Mutating a nanobody against an insect ferroxidase

The binder, a nanobody, covers a patch of beta strands and adjoining loops on a ferroxidase from Neoptera. This surface mixes valines, prolines and a tryptophan with polar side chains and an arginine.

Target sequence: MSTIQITRVIGSLLPAFRNAVSARTIAPPLSRKCTTTSDLDPVQYEKACSETLESLSEYFEEIVEQVDHLKMSDISYGDGVLTVNFGPTYGSYVINRQTPNKQIWLSSPTSGPKRYDFVGDVETENGKWIYRHTGETLHELLQKEIKEIAKTNVDFFKLPFSKAS

Starting nanobody: QVQLQESGGGLVQPGGSLRLSCAASGSSIIFQWMGWYRQPPGKQREWVATIIKQGIATYADSVKGRFAISRDNAKNTVYLQMNDLKPEDTAVYYCNAQGSDIDSWGQGTQVTVSS

The two are predicted to dock like this:
Amino acid sequence: MSTIQITRVIGSLLPAFRNAVSARTIAPPLSRKCTTTSDLDPVQYEKACSETLESLSEYFEEIVEQVDHLKMSDISYGDGVLTVNFGPTYGSYVINRQTPNKQIWLSSPTSGPKRYDFVGDVETENGKWIYRHTGETLHELLQKEIKEIAKTNVDFFKLPFSKAS
Amino acid sequence: QVQLQESGGGLVQPGGSLRLSCAASGSSIIFQWMGWYRQPPGKQREWVATIIKQGIATYADSVKGRFAISRDNAKNTVYLQMNDLKPEDTAVYYCNAQGSDIDSWGQGTQVTVSS
């Protein structure tokens, strides 16, 4: 019996999140010299997280300024919380620092809440924020969801710590 | 350790309202995220709404404008006000609370919207 905090197949109130049906739905950890979020020191985490959130804030401002149907949007960033309010039609994204876990947490009006772990090297700016269950990165998710909202091409992959998986 | 208890479910007619509550016990920590999911009959569990401890909420498209999530951090409780209920809102509603080392789920409360 595994006790490593991975959800077992128990067949109770965990049906929608039973991902133990097939072991191939859980990606193995990256094996090269990648650092998981739990291995970062606090200074490295703060740098990666702050640069990620600041660059996202700046880019969202650019997008809403250039896209006519999003000009009523409100972008707010402070105290580690980025709020992107696209109005009642498209909803709001909340992207925030989660220092105790060394993560970035996202609440998307399209796909719901996700928690991202950092993988890579902060010193060389070679890293990304990964959603462990699927391997999709934060910037990959934003690339596809924001393209649909903005109705035009966007490029989240030009931002710091944005490498695609 | 942390236990979540939902309440407020029941049978209601279309157009009606219900208010769900979920209280956390076994910890005094204010959770970073609290939220609601639902599982309609024969379907997979789907996200409904999330509220961070700072009070900012996010909603799924299917409930936007009809549902309102709120929280009382002093009581470690999250609420879901459900207005203008429709038959497709019929589901078991689950509370979720997430903190640094915690990802807890309630047992669920049945909401049935039927004439």
């Amino acid at each position: 019996m595994s006790t490593i905090q991975i959800t077992r197949v128990i067949g109770s109130l965990l049906p929608a999140f039973r991902n133990a049906v097939s072991a191939r739905t859980i990606a193995p950890p990256l094996s090269r010299k990648c650092t998981t979020t739990s291995d970062l020191d606090p200074v490295q985490y703060e740098k990666a997280c702050s640069e990620t959130l600041e660059s996202l804030s700046e880019y969202f401002e650019e997008i809403v300024e250039q896209v006519d149907h999003l000009k009523m949007s409100d972008i707010s960033y402070g105290d580690g919380v980025l709020t992107v309010n696209f109005g009642p039609t498209y909803g709001s994204y909340v992207i925030n620092r989660q220092t105790p876990n060394k993560q970035i947490w996202l609440s998307s009006p399209t796909s719901g809440p996700k928690r991202y772990d950092f993988v890579g090297d902060v010193e060389t700016e070679n890293g990304k924020w990964i959603y462990r269950h699927t391997g999709e990165t934060l910037h990959e998710l934003l690339q596809k969801e924001i393209k649909e909202i903005a109705k035009t091409n966007v490029d989240f992959f030009k931002l710091p710590f944005s490498k695609a998986s | 350790q942390v236990q979540l208890q939902e309440s407020g479910g029941g049978l209601v007619q279309p157009g009606g309202s219900l208010r769900l509550s979920c209280a956390a016990s076994g910890s005094s920590i204010i959770f970073q995220w609290m939220g609601w999911y639902r599982q309609p009959p024969g379907k997979q569990r789907e996200w409904v709404a999330t509220i961070i401890k700072q009070g900012i909420a996010t909603y799924a498209d299917s409930v936007k404008g009809r549902f309102a999530i709120s929280r009382d951090n002093a009581k470690n409780t999250v609420y879901l006000q459900m207005n203008d209920l429709k038959p497709e809102d019929t589901a078991v509603y689950y509370c979720n609370a997430q903190g640094s080392d915690i990802d807890s789920w309630g047992q669920g409360t049945q909401v049935t919207v039927s004439s």

All structures and changes in binding here come from computer prediction, and none has been measured. Numbering runs sequentially along each chain and follows no antibody scheme. Each trial mutates the baseline, the best design so far.

Trial 1. What happens with binder mutations W33F, I52V, Y59W and S100T? W33 lies against target W105, L106 and P113, I52 against target V81 and V94, Y59 grazes target P109, and S100 contacts target P100 and N101.

Result: The variant is predicted to bind far worse. It docks differently, with F33 on target V94, N96, W105 and S107, and T100 hydrogen bonding to the backbone of target D79. These mutations seem to disturb the whole fit.

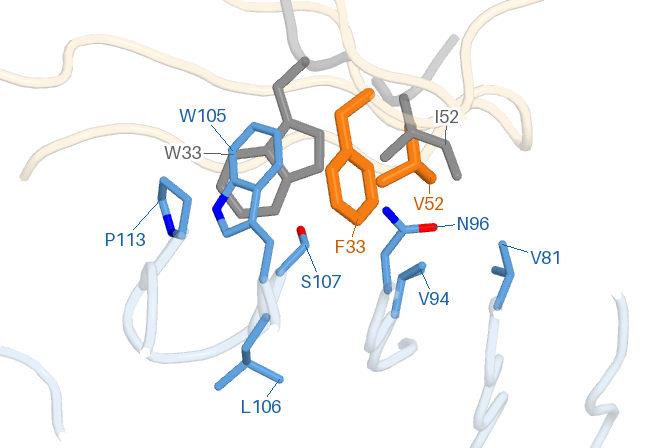
W33F and I52V, with old side chains gray, new ones orange, and target residues including V94 and W105 blue. Only one of the repeated predictions is pictured each time, with dashes for its possible hydrogen bonds; the discussion ignores those that don't recur across predictions.

Trial 2. How does binder W33F fare with S100P and D101G? Unlike W33 and S100, D101 has no lasting target contact.

Result: Predicted binding is far worse. No reliable pose emerges, so contacts cannot explain the loss.

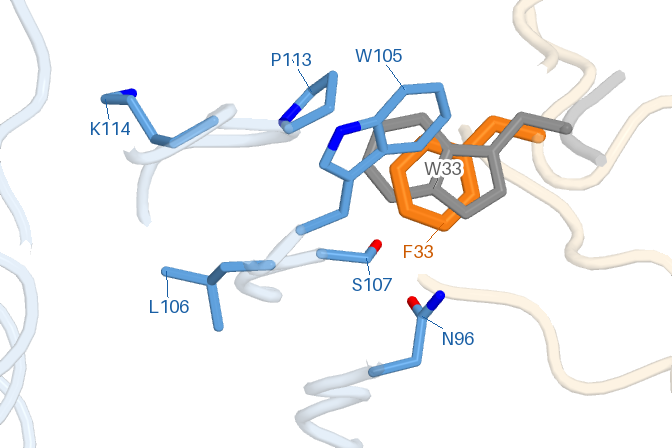
W33F with target W105, L106 and P113.

Trial 3. What does binder W33F do alone, changing the CDR1 ring that rests on target W105, L106 and P113?

Result: It too is predicted to bind far worse, with no dependable pose. In this baseline, the larger tryptophan ring probably anchors the binder.

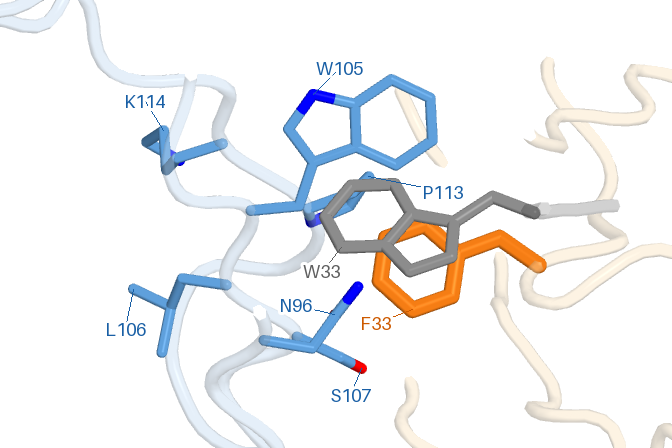
W33F amid target N96, W105 and P113.

Trial 4. What follows from binder I52V, T58N and S100P? I52 touches target V81 and V94, T58 hydrogen bonds to target S107, and S100 meets target P100 and N101.

Result: This design is predicted to bind better and becomes the baseline. N58 keeps the bond to target S107, adds one to the backbone of target S92, and sits against target S108 and P109. V52 makes only light contact, P100 rests on target P100, and the pose shifts. The extra reach of asparagine's amide may explain the gain, though no mutation is isolated.

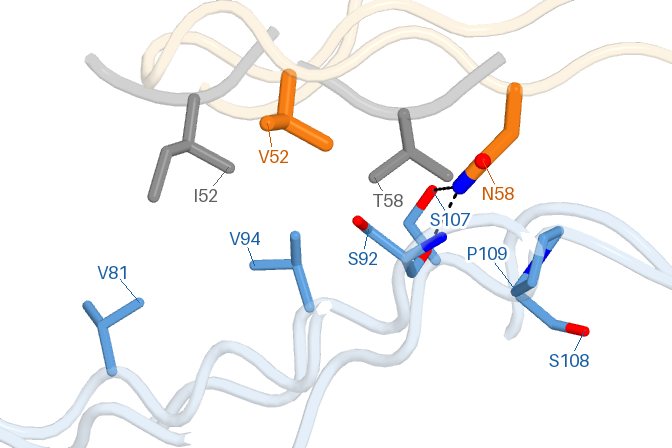
T58N and I52V with target S92, V94 and S107.

Trial 5. What about binder Q32L, N58E, P100W and I102T? Q32 touches target W105, N58 bonds to target S92 and S107, P100 meets target P100, and I102 has no stable partner.

Result: The combination is predicted to bind far worse and cannot be placed reliably. Added charge at binder position 58 or bulk at 100 could be responsible.

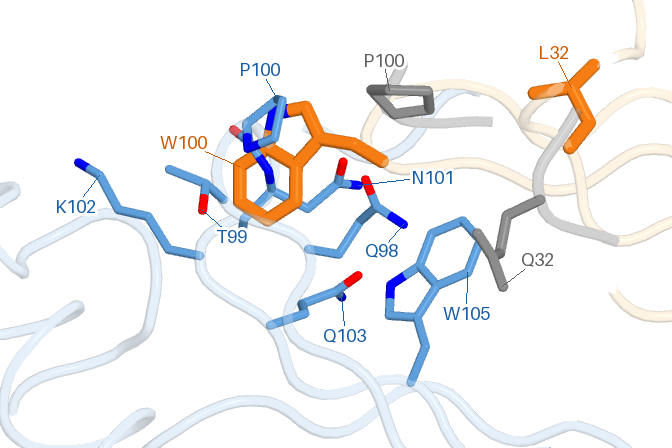
P100W and Q32L laid onto the earlier pose, near target Q98, P100 and W105.

Trial 6. Does binder S104L matter, given that this CDR3 serine makes no persistent target contact?

Result: The mutant is predicted to bind worse. The pose moves, but leucine finds no steady partner either, leaving the loss unexplained.

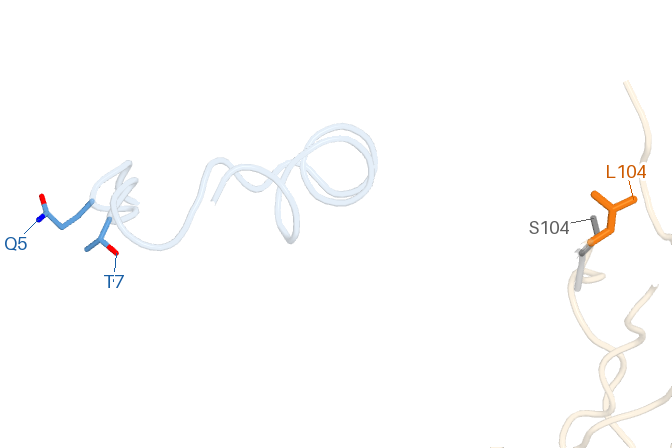
S104L with target Q5 and T7.

Trial 7. How do binder Q98Y, P100S and D103Y fare? Binder Q98 lies on target W105 and hydrogen bonds to target R115, P100 touches target P100, and D103 forms a salt bridge with target R115.

Result: Binding is predicted to be far worse. Y98 lies against target W105 and R115, the S100 backbone bonds to target Q98, and Y103 touches target I6. Losing both polar links to the arginine may contribute, as may the shifted pose.

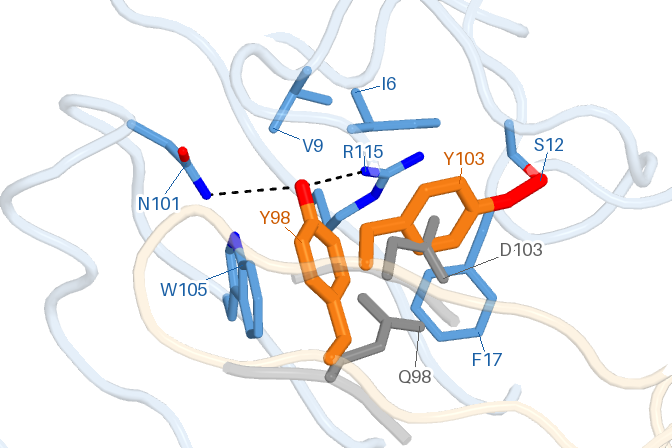
D103Y and Q98Y with target I6, W105 and R115.

Trial 8. What comes of binder I56K, P100F, D103L and S104F? I56 covers target S92 and V94, P100 meets target P100, D103 pairs with target R115, and S104 lacks a regular contact.

Result: The design is predicted to bind far worse and sits differently. K56 only brushes target T89, F100 grazes target T83 and V94, and L103 lands on target P113. The lost packing and salt bridge are plausible causes.

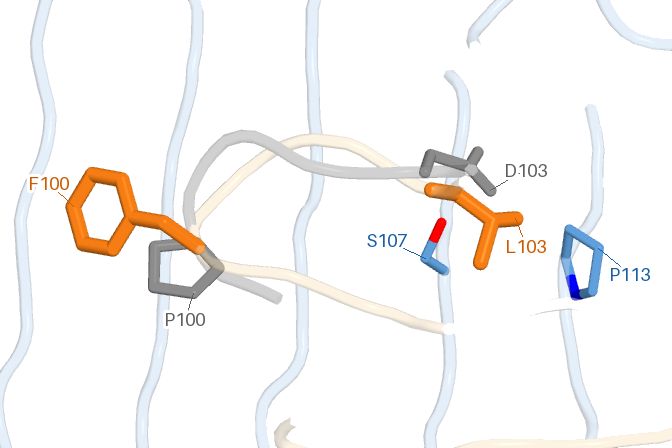
D103L and P100F with target S107 and P113, the old binder laid onto the new pose.

Trial 9. What does binder V52F do where valine only skims target V94 and S107?

Result: It is predicted to bind far worse. F52 reaches target V81 and V94, but binder W33 slides off target L106 and P113, and binder Q32 leaves target W105. The ring probably makes room for itself by displacing the binder, so a local gain costs contacts elsewhere.

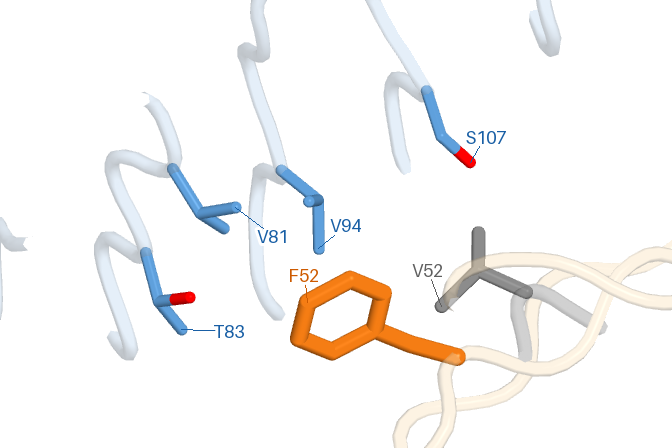
V52F with target V81, T83, V94 and S107.

Trial 10. How does binder N58R fare, replacing the amide that bonds to target S92 and S107?

Result: Far worse binding is predicted, with no trustworthy pose. Arginine is probably too long or too charged for a site that accepts threonine and asparagine, a reading that also fits glutamate in trial 5.

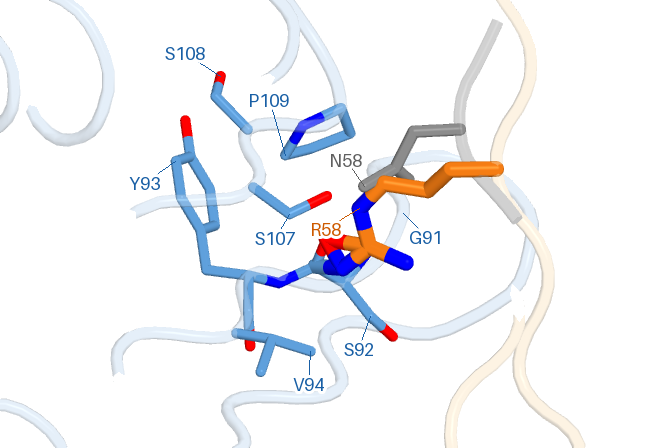
N58R with target S92, S107, S108 and P109.

Trial 11. What happens with binder G99S, D101Q, D103F and S104D? G99 grazes target N101 and W105, D101 grazes target N101, D103 pairs with target R115, and S104 has no lasting partner.

Result: Predicted binding is about the same, and the baseline stays. F103 lies against target R115, S99 brushes target W105, and the other two make no steady contact. An aromatic ring against arginine may compensate for the salt bridge, or the bridge may matter little.

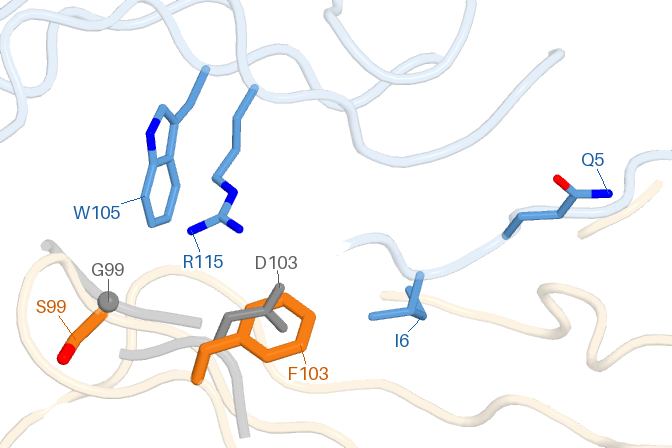
D103F and G99S with target W105 and R115.

Trial 12. What does binder G99A change, where glycine lightly touches target N101 and W105?

Result: The mutant is predicted to bind better and becomes the baseline. In a shifted pose, the backbones of binder A99, P100 and I102 hydrogen bond to target R115, while binder D103 loses its salt bridge. Binder Q32 gains a bond to target Q98. Alanine may settle the flexible loop around the arginine while adding little bulk.

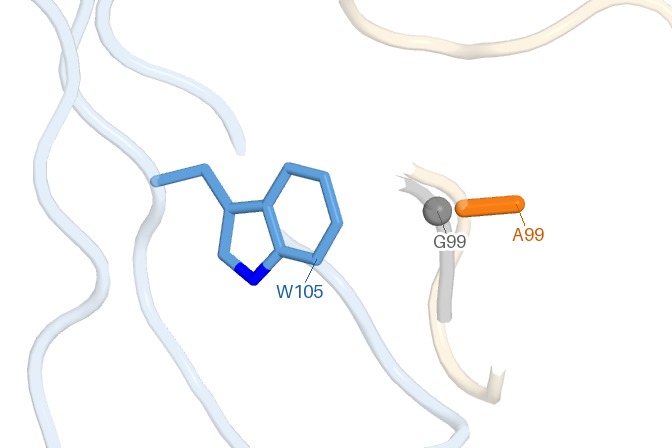
G99A beside target W105.

Trial 13. What about binder I56Y, P100S and D103S? I56 rests on target V94, P100 touches target P100 and bonds through its backbone to target N101 and R115, and D103 just reaches target R115.

Result: The variant is predicted to bind far worse. Y56 covers target T83 and V94, and S103 has no stable contact. S100 keeps the backbone bonds but loses the packing, and binder I102 loses its bond to target R115. Removing proline may loosen the loop, though the other mutations could also contribute.

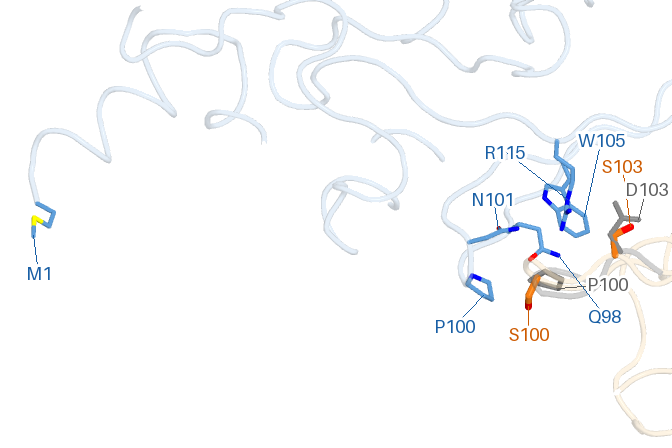
P100S and D103S with target P100, N101 and R115.

Trial 14. How do binder V52I, Y59F and A99F fare? V52 skims target V94 and S107, Y59 grazes target P109, and the A99 backbone bonds to target R115.

Result: Predicted binding is far worse. I52 presses on target V94, the other two keep their contacts, and the pose shifts. Bulk at binder position 99 is a possible cause, but the contacts offer no clear explanation.

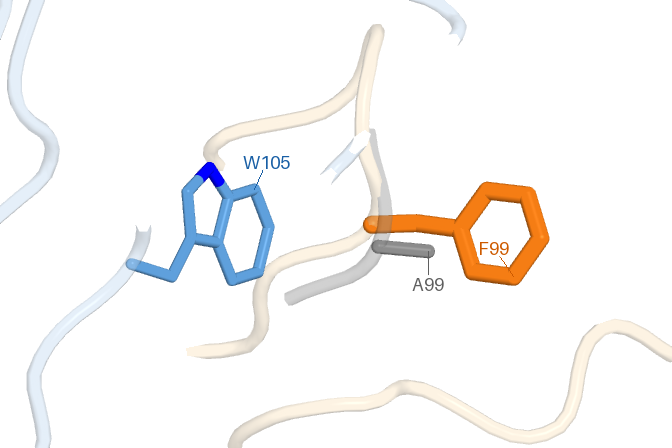
A99F beside target W105.

Trial 15. What follows from binder I29V, W33F, A57G and D103N? I29 and A57 have no steady partners, W33 lies against target W105, P113, K114 and R115, and D103 brushes target R115.

Result: This design is predicted to bind better and becomes the baseline. F33 sits on target W105, L106 and P113, while the other mutated residues gain no contacts. Binder Q32 now bonds to target N96, binder Q54 meets target V81, and binder P100 reaches target Q98, although some CDR3 backbone bonds disappear. Given trial 3, phenylalanine apparently depends on the mutations around it, and it cannot be credited alone.

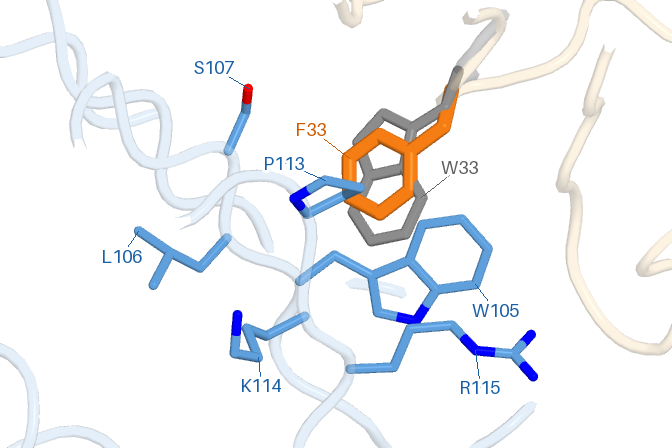
W33F with target W105, L106, P113 and R115.

The design from trial 15 is the best overall, predicted to bind far better than the start, with a confidently modelled interface. It carries I29V, W33F, I52V, A57G, T58N, G99A, S100P and D103N.

Final nanobody: QVQLQESGGGLVQPGGSLRLSCAASGSSVIFQFMGWYRQPPGKQREWVATIVKQGIGNYADSVKGRFAISRDNAKNTVYLQMNDLKPEDTAVYYCNAQAPDINSWGQGTQVTVSS

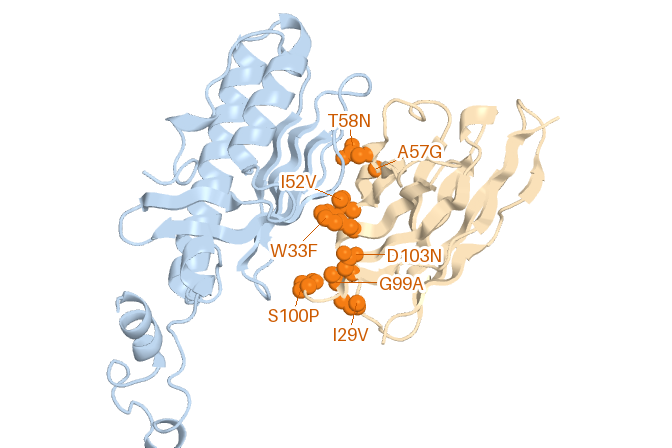
The final complex, with the target pale blue, the binder pale orange, and side chains that differ from the start as orange spheres.

Against this target, the predictions favor an aromatic ring at binder position 33 over target W105, L106 and P113: tryptophan in the starting design, with phenylalanine succeeding only in the final combination. Binder W47 and T50 also cover target P113, and binder Q32 and Q98 lie against target W105 while bonding to target N96 and R115, respectively. In CDR2, the favored design has a compact neutral amide at 58 for target S92 and S107, and aliphatic residues at 52 and 56 over target V94. In CDR3, it has alanine at 99 and proline at 100, the latter against target Q98 and P100, and it needs no salt bridge from position 103.

The predictions disfavor phenylalanine at binder position 52, long charged side chains at 58 and leucine at 104. Large rings at 99 or 100 also look best avoided, though that evidence comes only from combined mutations.